Student: The target is a predicted Fe-Mo cluster-binding protein of the NifX family, from Fibrobacter.

Target sequence: MAKYRVAVATNDGENVNVHFGHAAAFDVYEVDEESGKFEKVEVRVKPEHCDGTCGDGACGQRDVERSSMFSAAKNLADLDYVLCSQLGPQAVQALTRFNVRAFDIALPIAEAIAKINVYRKKIAERTQRLKGLQDK

Starting nanobody, numbered sequentially: DVQLVESGGGLVQAGGSLRLSCAASGFTIYQTTLYWGRQAPGKGREWVSGIGSFDGPTYYADSVKGRFTISRDNAKNTLYLQMNNLKPEDTALYYCAREDLFGDDSIYWGQGTQVTVSS

Co-folded model of the target and the binder:
């Protein structure tokens, strides 16, 4: 697959500048790995978590924030990456639970995507380094 | 500012167990490949174990395989090494380390924690 998708927490459409937990919506980009070209293909709105799910005695007030974080992470689980300016411990817990690959990158969107492209090219190299431990 | 601070070392008898911790700050460990290494007196530094970024695999040197377990707690931003059935030859200064996330293959090492295994 030569393309991947990344959700970006942004309030200006130009910079990765919103904390994961504060994002009401994510701009979704489709990135061509070969060319490095990317385009915005979706705006994904954070799901409403208390609309029938947390309003009955199943969620306490402290659980509302955790449920919201888990719902947000679950809503992004079909994407390859999530970019935001900061990740708190609860965000990391939720993203890890749904196997969402998230980066805290406070950069212009174009530069952040370029860094993801570098990361993707180095995945095989990093895997080989780990296997090198077993060969020694 | 990036920091890796190891703890949990000490003196233990052969056959015993220790759990090392590596508290990370200035970066999110979930995103990075992390390692444990060690250096015995008069010897060069050697790799002990590694864990890949995100849900990546774990790897172990043959000398510790089956006895040591690498893990991490992403919520606490902390890497662990559980060491069981310790042997005198495990005596060393133990370091955690990370790779640069997006840059070259530079390795950042912690200060180390001493493990001494007596017979």

Tutor: All structures and binding outcomes here are computed predictions, and none comes from an experiment.

Student: The first mutant is F54G, in the binder's CDR2, where the phenylalanine rests against target R101, A102, F103 and Y119. What happens without it?

Tutor: Predicted affinity falls sharply, and the mutant cannot be placed reliably on the target. Glycine removes the whole side chain and makes the loop more flexible, so the ring is probably an anchor. The starting design remains the incumbent.

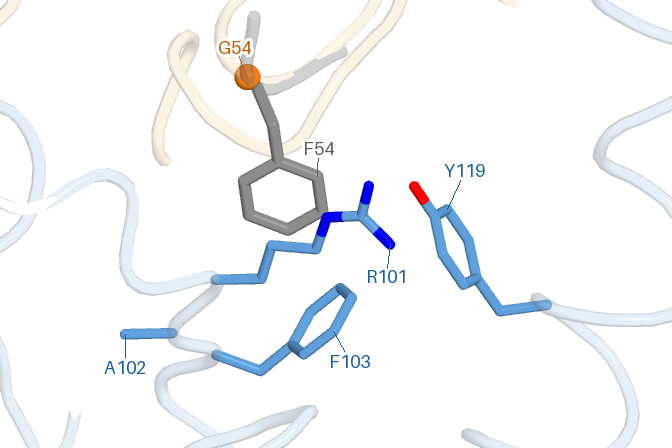
F54G laid onto the earlier pose, with the old side chain gray, the new residue orange, and target R101, A102, F103 and Y119 blue. Only one of the repeated predictions is pictured each time, with dashes for its possible hydrogen bonds; the description keeps to bonds found in a majority of the models.

Student: In CDR3, binder F102 lies against target F103, I105, K115, I116 and Y119. What does F102W do?

Tutor: It is predicted to be harmless but no better, so it is not kept. Tryptophan holds those contacts, reaches target L83 and hydrogen bonds through its backbone to target K115. Among other shifts, binder T28 and Q31 lose their hydrogen bonds to target D104, so gains and losses may cancel.

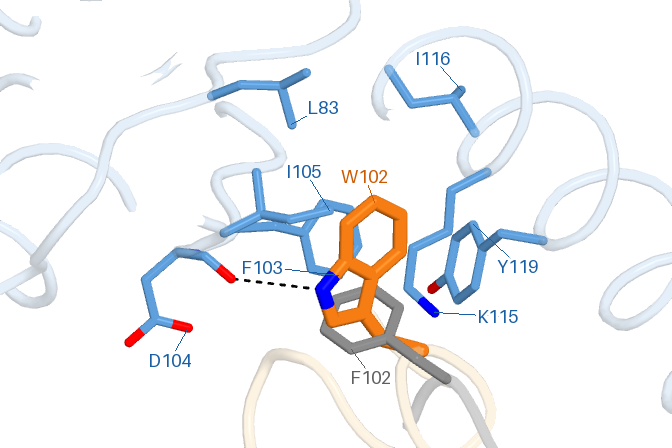
F102W, with the old binder laid onto the new pose, near target L83, F103, I105, K115 and Y119.

Student: And F102D, putting aspartate among the same neighbours?

Tutor: Predicted affinity decreases greatly, and no dependable binding arrangement emerges. That target patch is largely hydrophobic, and a short, charged side chain would probably give up water without replacing the ring's packing. F102 stays.

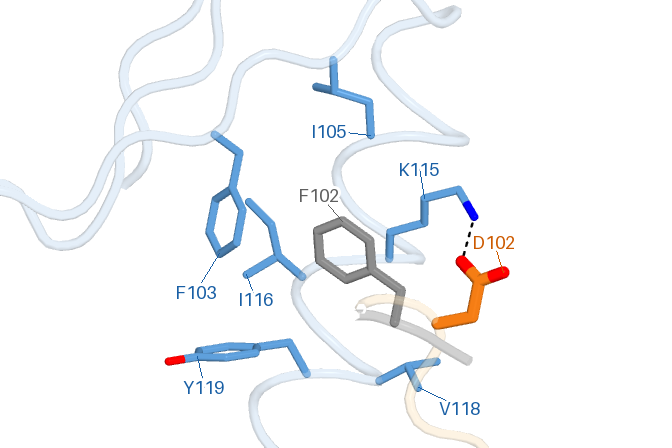
F102D beside target F103, I105, K115, I116 and Y119.

Student: Binder Q31, in CDR1, touches target F103 and hydrogen bonds to target D104. How does Q31H fare?

Tutor: Predicted affinity rises, and this mutant becomes the incumbent. Histidine keeps both interactions, while binder Y30 gains contact with target L95 and A102. Hydrogen bonds from binder T28 to target D104 and from the binder's D100 backbone to target R126 are lost. The stiffer ring may seat CDR1 well enough to outweigh that.

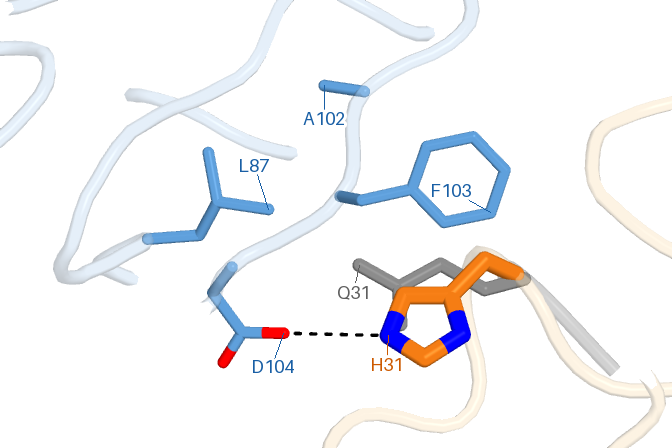
Q31H with target L87, A102, F103 and D104.

Student: Y59F removes a hydroxyl in CDR2, where the tyrosine meets target L130, K131 and Q134. Does it matter?

Tutor: Predicted affinity is about unchanged, and the incumbent keeps Y59. Phenylalanine still touches target L130 and Q134, though no longer K131, which suggests that the hydroxyl contributes little.

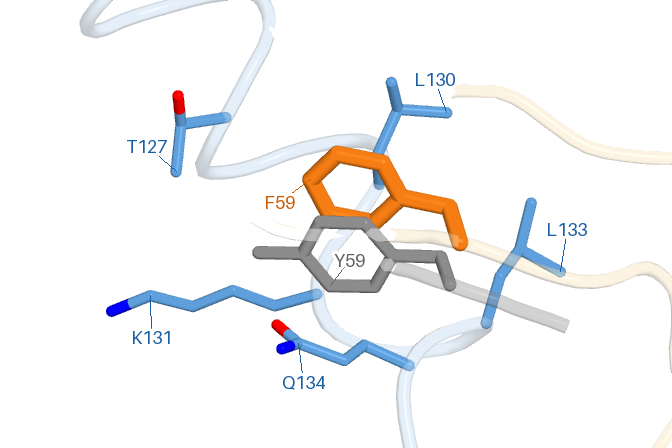
Y59F alongside target L130, K131 and Q134.

Student: Binder S53, also in CDR2, hydrogen bonds to target Y119. What about S53L?

Tutor: The mutation is predicted to be very harmful and is dropped. There is no trustworthy complex to inspect, but leucine cannot make that side-chain hydrogen bond, and its branched, nonpolar bulk may fit poorly there.

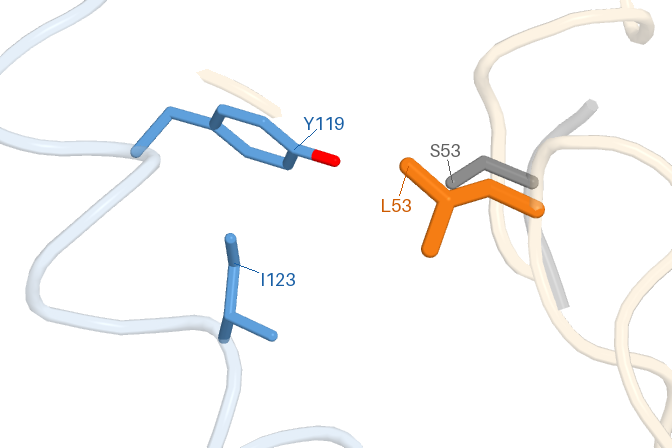
S53L near target Y119 and I123.

Student: In CDR3, binder G103 hydrogen bonds through its backbone to target K122. What comes of G103K?

Tutor: Predicted affinity increases, so K103 joins H31 in the incumbent. The lysine lies along target D104 and I105, forming a salt bridge with D104 and a hydrogen bond to its backbone. The gain probably comes from a long, positive side chain reaching an acidic residue that glycine cannot.

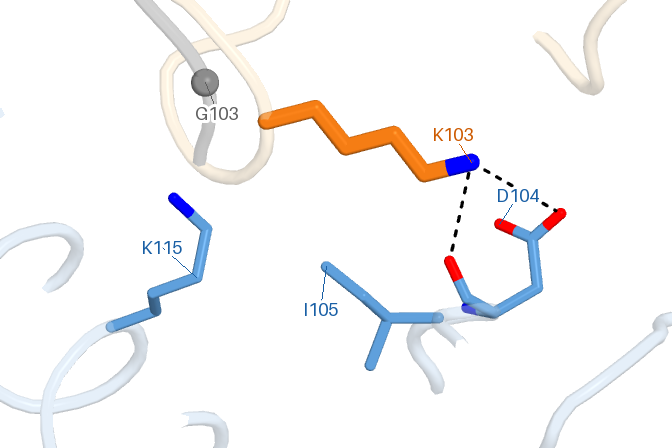
G103K with target D104, I105 and K115.

Student: Binder T28, in CDR1, now only grazes target V92 and D104. How does T28Y compare?

Tutor: Predicted affinity falls, so T28 is retained. The tyrosine contacts target L87, G88 and V92 and hydrogen bonds to the L87 backbone. Polar contacts also appear elsewhere, while binder A75 leaves target Q93. These changes do not explain the decline, and they show that a busier interface need not be a better one.

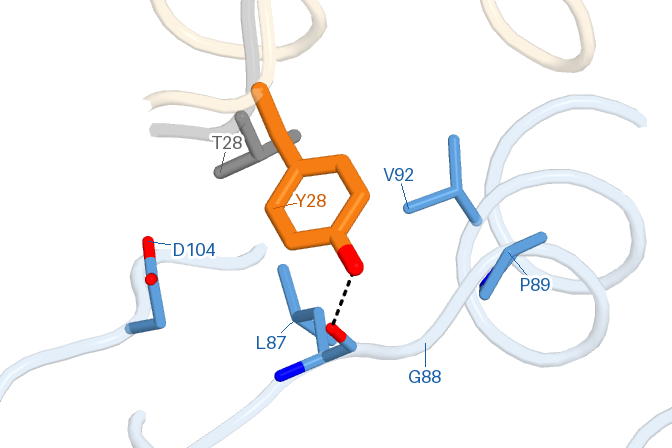
T28Y beside target L87, G88, V92 and D104.

Student: Binder H31 touches target F103 and hydrogen bonds to target D104. With K103 in place, what if H31Q restores the glutamine?

Tutor: That is predicted to be harmful, and H31 stays. Glutamine bonds to target D104 and the A102 backbone but loses the packing against F103, and binder Y30 parts from target L95. Histidine is thus preferred with or without K103, perhaps because it helps position Y30.

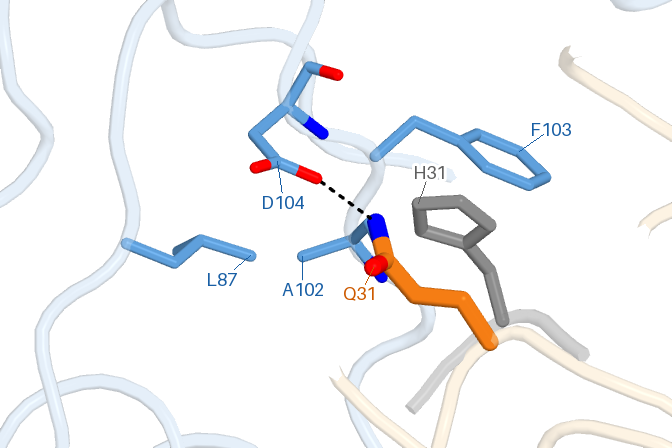
H31Q near target A102, F103 and D104.

Student: Binder G52, in CDR2, has no consistent contact with the target. What does G52L do?

Tutor: It is predicted to be helpful, and the incumbent now carries H31, L52 and K103. Leucine settles against target I123, T127 and L130, along one face of a helix. Binder F54 also picks up target Y119, and the backbone of binder Y60 bonds to target Q134. The leucine likely fills a mostly nonpolar gap that glycine leaves open.

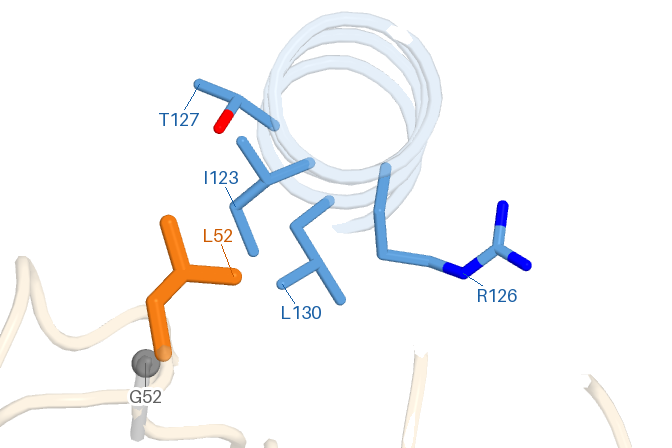
G52L with target I123, R126, T127 and L130.

Student: In CDR3, binder L101 sits among target Y119, K122, I123 and R126. What is the result of L101Y?

Tutor: Predicted affinity decreases, and leucine is kept. Tyrosine has the same neighbours and adds a hydrogen bond to target R126, but binder Y30 loses touch with target T96. The larger ring may nudge the binder out of position, although the contacts do not settle the cause.

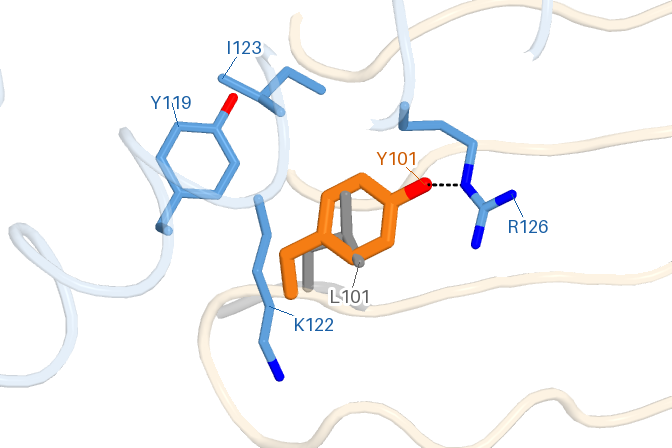
L101Y among target Y119, K122, I123 and R126.

Student: Binder D105, further along CDR3, forms a salt bridge with target K122. Suppose D105E lengthens it?

Tutor: Predicted affinity holds about level, and the incumbent stands. Glutamate makes no lasting contact with the target, so the salt bridge seems to be worth little, as is common for charge pairs exposed to water.

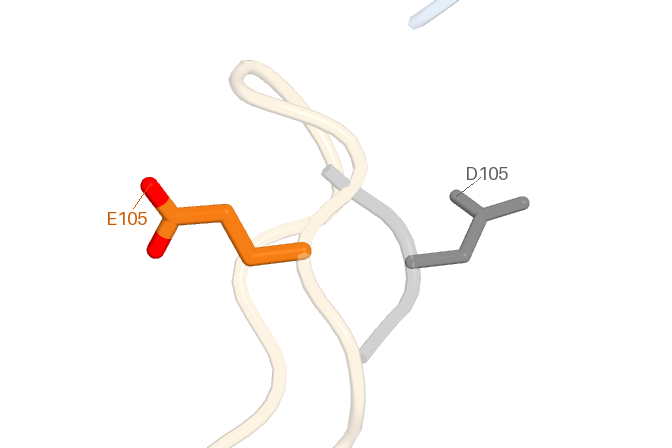
D105E, with the old binder laid onto the new pose and no target residue close enough to draw.

Student: Binder Y35, in CDR1, leans on target L130. How does Y35I turn out?

Tutor: Predicted affinity falls, so Y35 remains. Isoleucine has no steady hold on the target, and binder L101 loses its packing against target R126. Being hydrophobic is apparently not enough here without the tyrosine's reach.

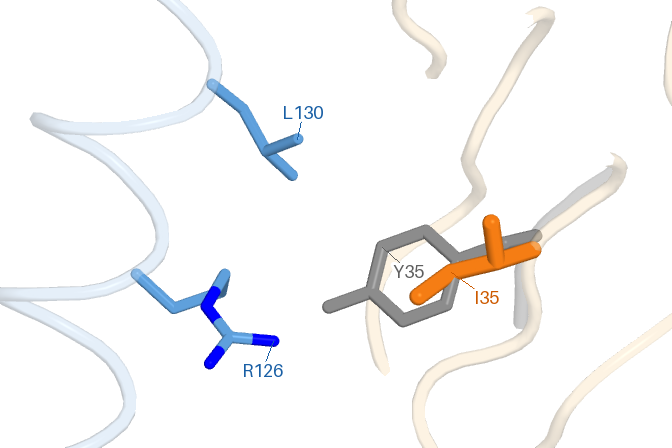
Y35I near target R126 and L130.

Student: Back to binder S53 and its hydrogen bond to target Y119. What about S53D?

Tutor: This mutation is predicted to be harmless, with no advantage, so serine stays. Aspartate keeps the hydrogen bond and also presses against Y119, while binder F54 loses contact with that residue. Since aspartate branches much as leucine does, the contrast with S53L suggests that polarity and hydrogen bonding matter here.

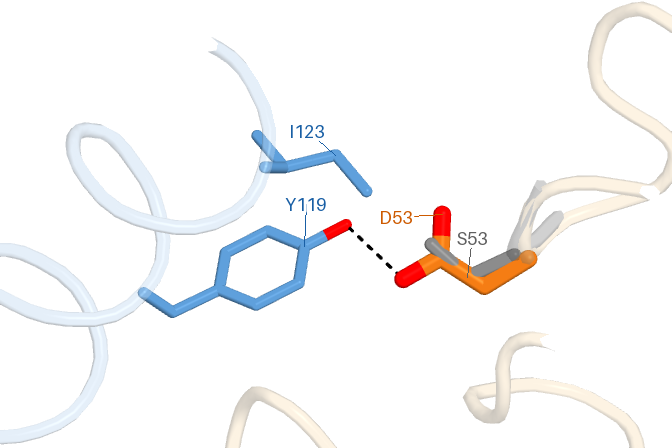
S53D beside target Y119 and I123.

Student: D105T removes the binder charge that pairs with target K122. What follows?

Tutor: There is little change in predicted affinity, and the mutation is not carried forward. Threonine, like glutamate, has no regular target partner, which strengthens the inference that this salt bridge is dispensable.

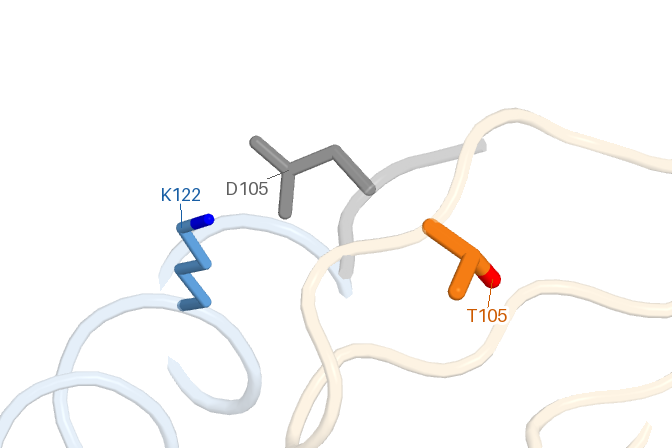
D105T with target K122.

Student: Binder H31 lies against target F103 and bonds to the acidic D104 next to it. What does H31R give?

Tutor: A decrease in predicted affinity, so the incumbent keeps histidine. Arginine still touches target F103, forms a salt bridge with D104 and bonds to its backbone. However, binder K103 loses its own bond to that backbone, binder Y30 leaves target L95, and binder F102 leaves target L83. The arginine and lysine may be competing for one partner.

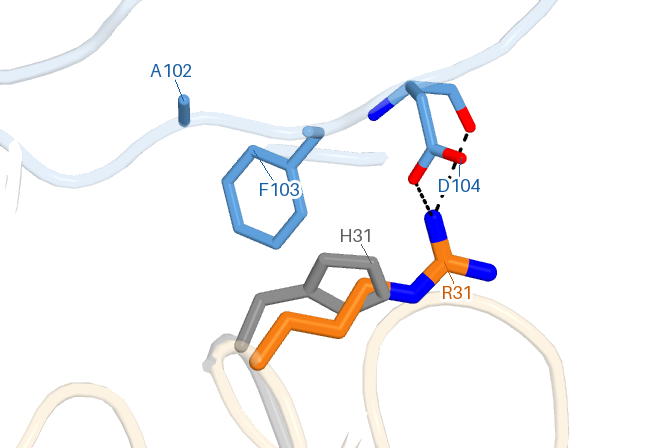
H31R alongside target A102, F103 and D104.

Student: In the incumbent, binder F102 contacts target L83, F103, I105, K115, I116 and Y119. How does F102Y do?

Tutor: Predicted affinity is essentially the same, and F102 is retained. Tyrosine trades the contact with target L83 for a hydrogen bond to the backbone of target A112. Taken with the tryptophan and aspartate mutants, this suggests that the patch wants an aromatic ring and is flexible about which.

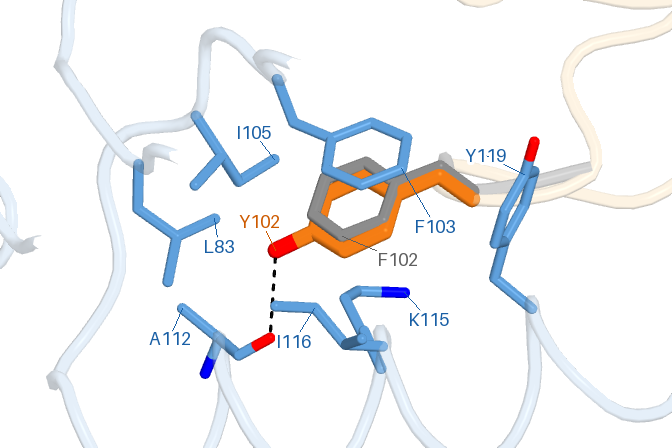
F102Y among target L83, F103, I105, A112, I116 and Y119.

Student: And H31F, which puts a nonpolar ring where histidine meets target F103 and D104?

Tutor: It is predicted to be harmful and is set aside. Phenylalanine contacts target L87 and V92 instead, with no hydrogen bond to D104. Binder Y30 loses target V92 and L95, and binder F102 loses target L83. Every replacement for histidine separates Y30 from L95, so histidine may be best at binding D104 while supporting its neighbour.

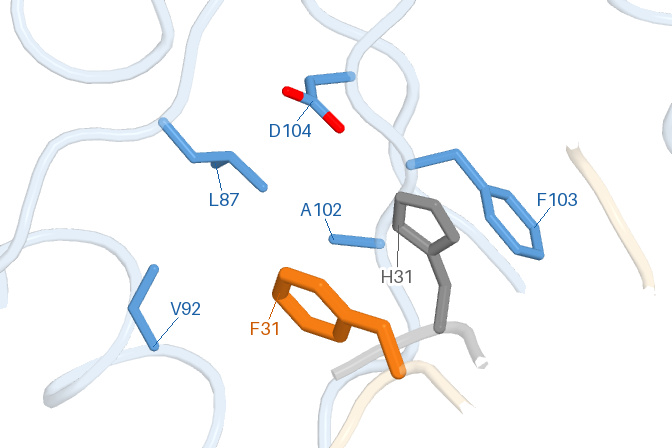
H31F near target L87, V92, F103 and D104.

Student: Which design comes out best overall?

Tutor: The one carrying Q31H, G52L and G103K. Its predicted affinity is far above that of the start, and its complex is modelled with confidence.

Final sequence: DVQLVESGGGLVQAGGSLRLSCAASGFTIYHTTLYWGRQAPGKGREWVSGILSFDGPTYYADSVKGRFTISRDNAKNTLYLQMNNLKPEDTALYYCAREDLFKDDSIYWGQGTQVTVSS

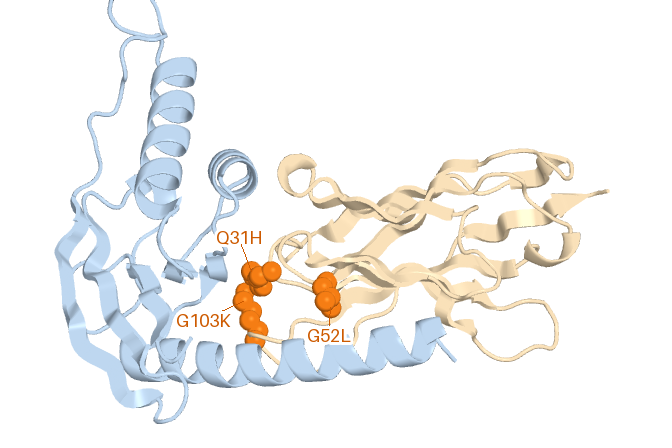
The whole final complex, with the target pale blue, the binder pale orange and the side chains that differ from the start as orange spheres.

Student: So what does this target want from a binder?

Tutor: The predictions favor aromatic rings at binder positions 54 and 102, against the strand and helix surface around target F103 and Y119. Phenylalanine, tyrosine and tryptophan all serve at 102. Along the helical stretch from target Y119 to L130, they favor leucine at binder 52 and 101 and the reach of tyrosine at 35. Target D104 is best met by histidine at binder 31 and lysine at 103, with binder Y30 resting on target L95. Position 53 suits a small polar residue that can hydrogen bond to target Y119, while the binder's Y59 hydroxyl and D105 charge appear optional.

They weigh most heavily against removing the ring at binder 54, or placing aspartate at 102 or leucine at 53. They also disfavor tyrosine at 28 or 101, isoleucine at 35, and glutamine, arginine or phenylalanine at 31. Several of those make a new hydrogen bond or salt bridge, so judge any added contact together with what the rest of the interface gives up.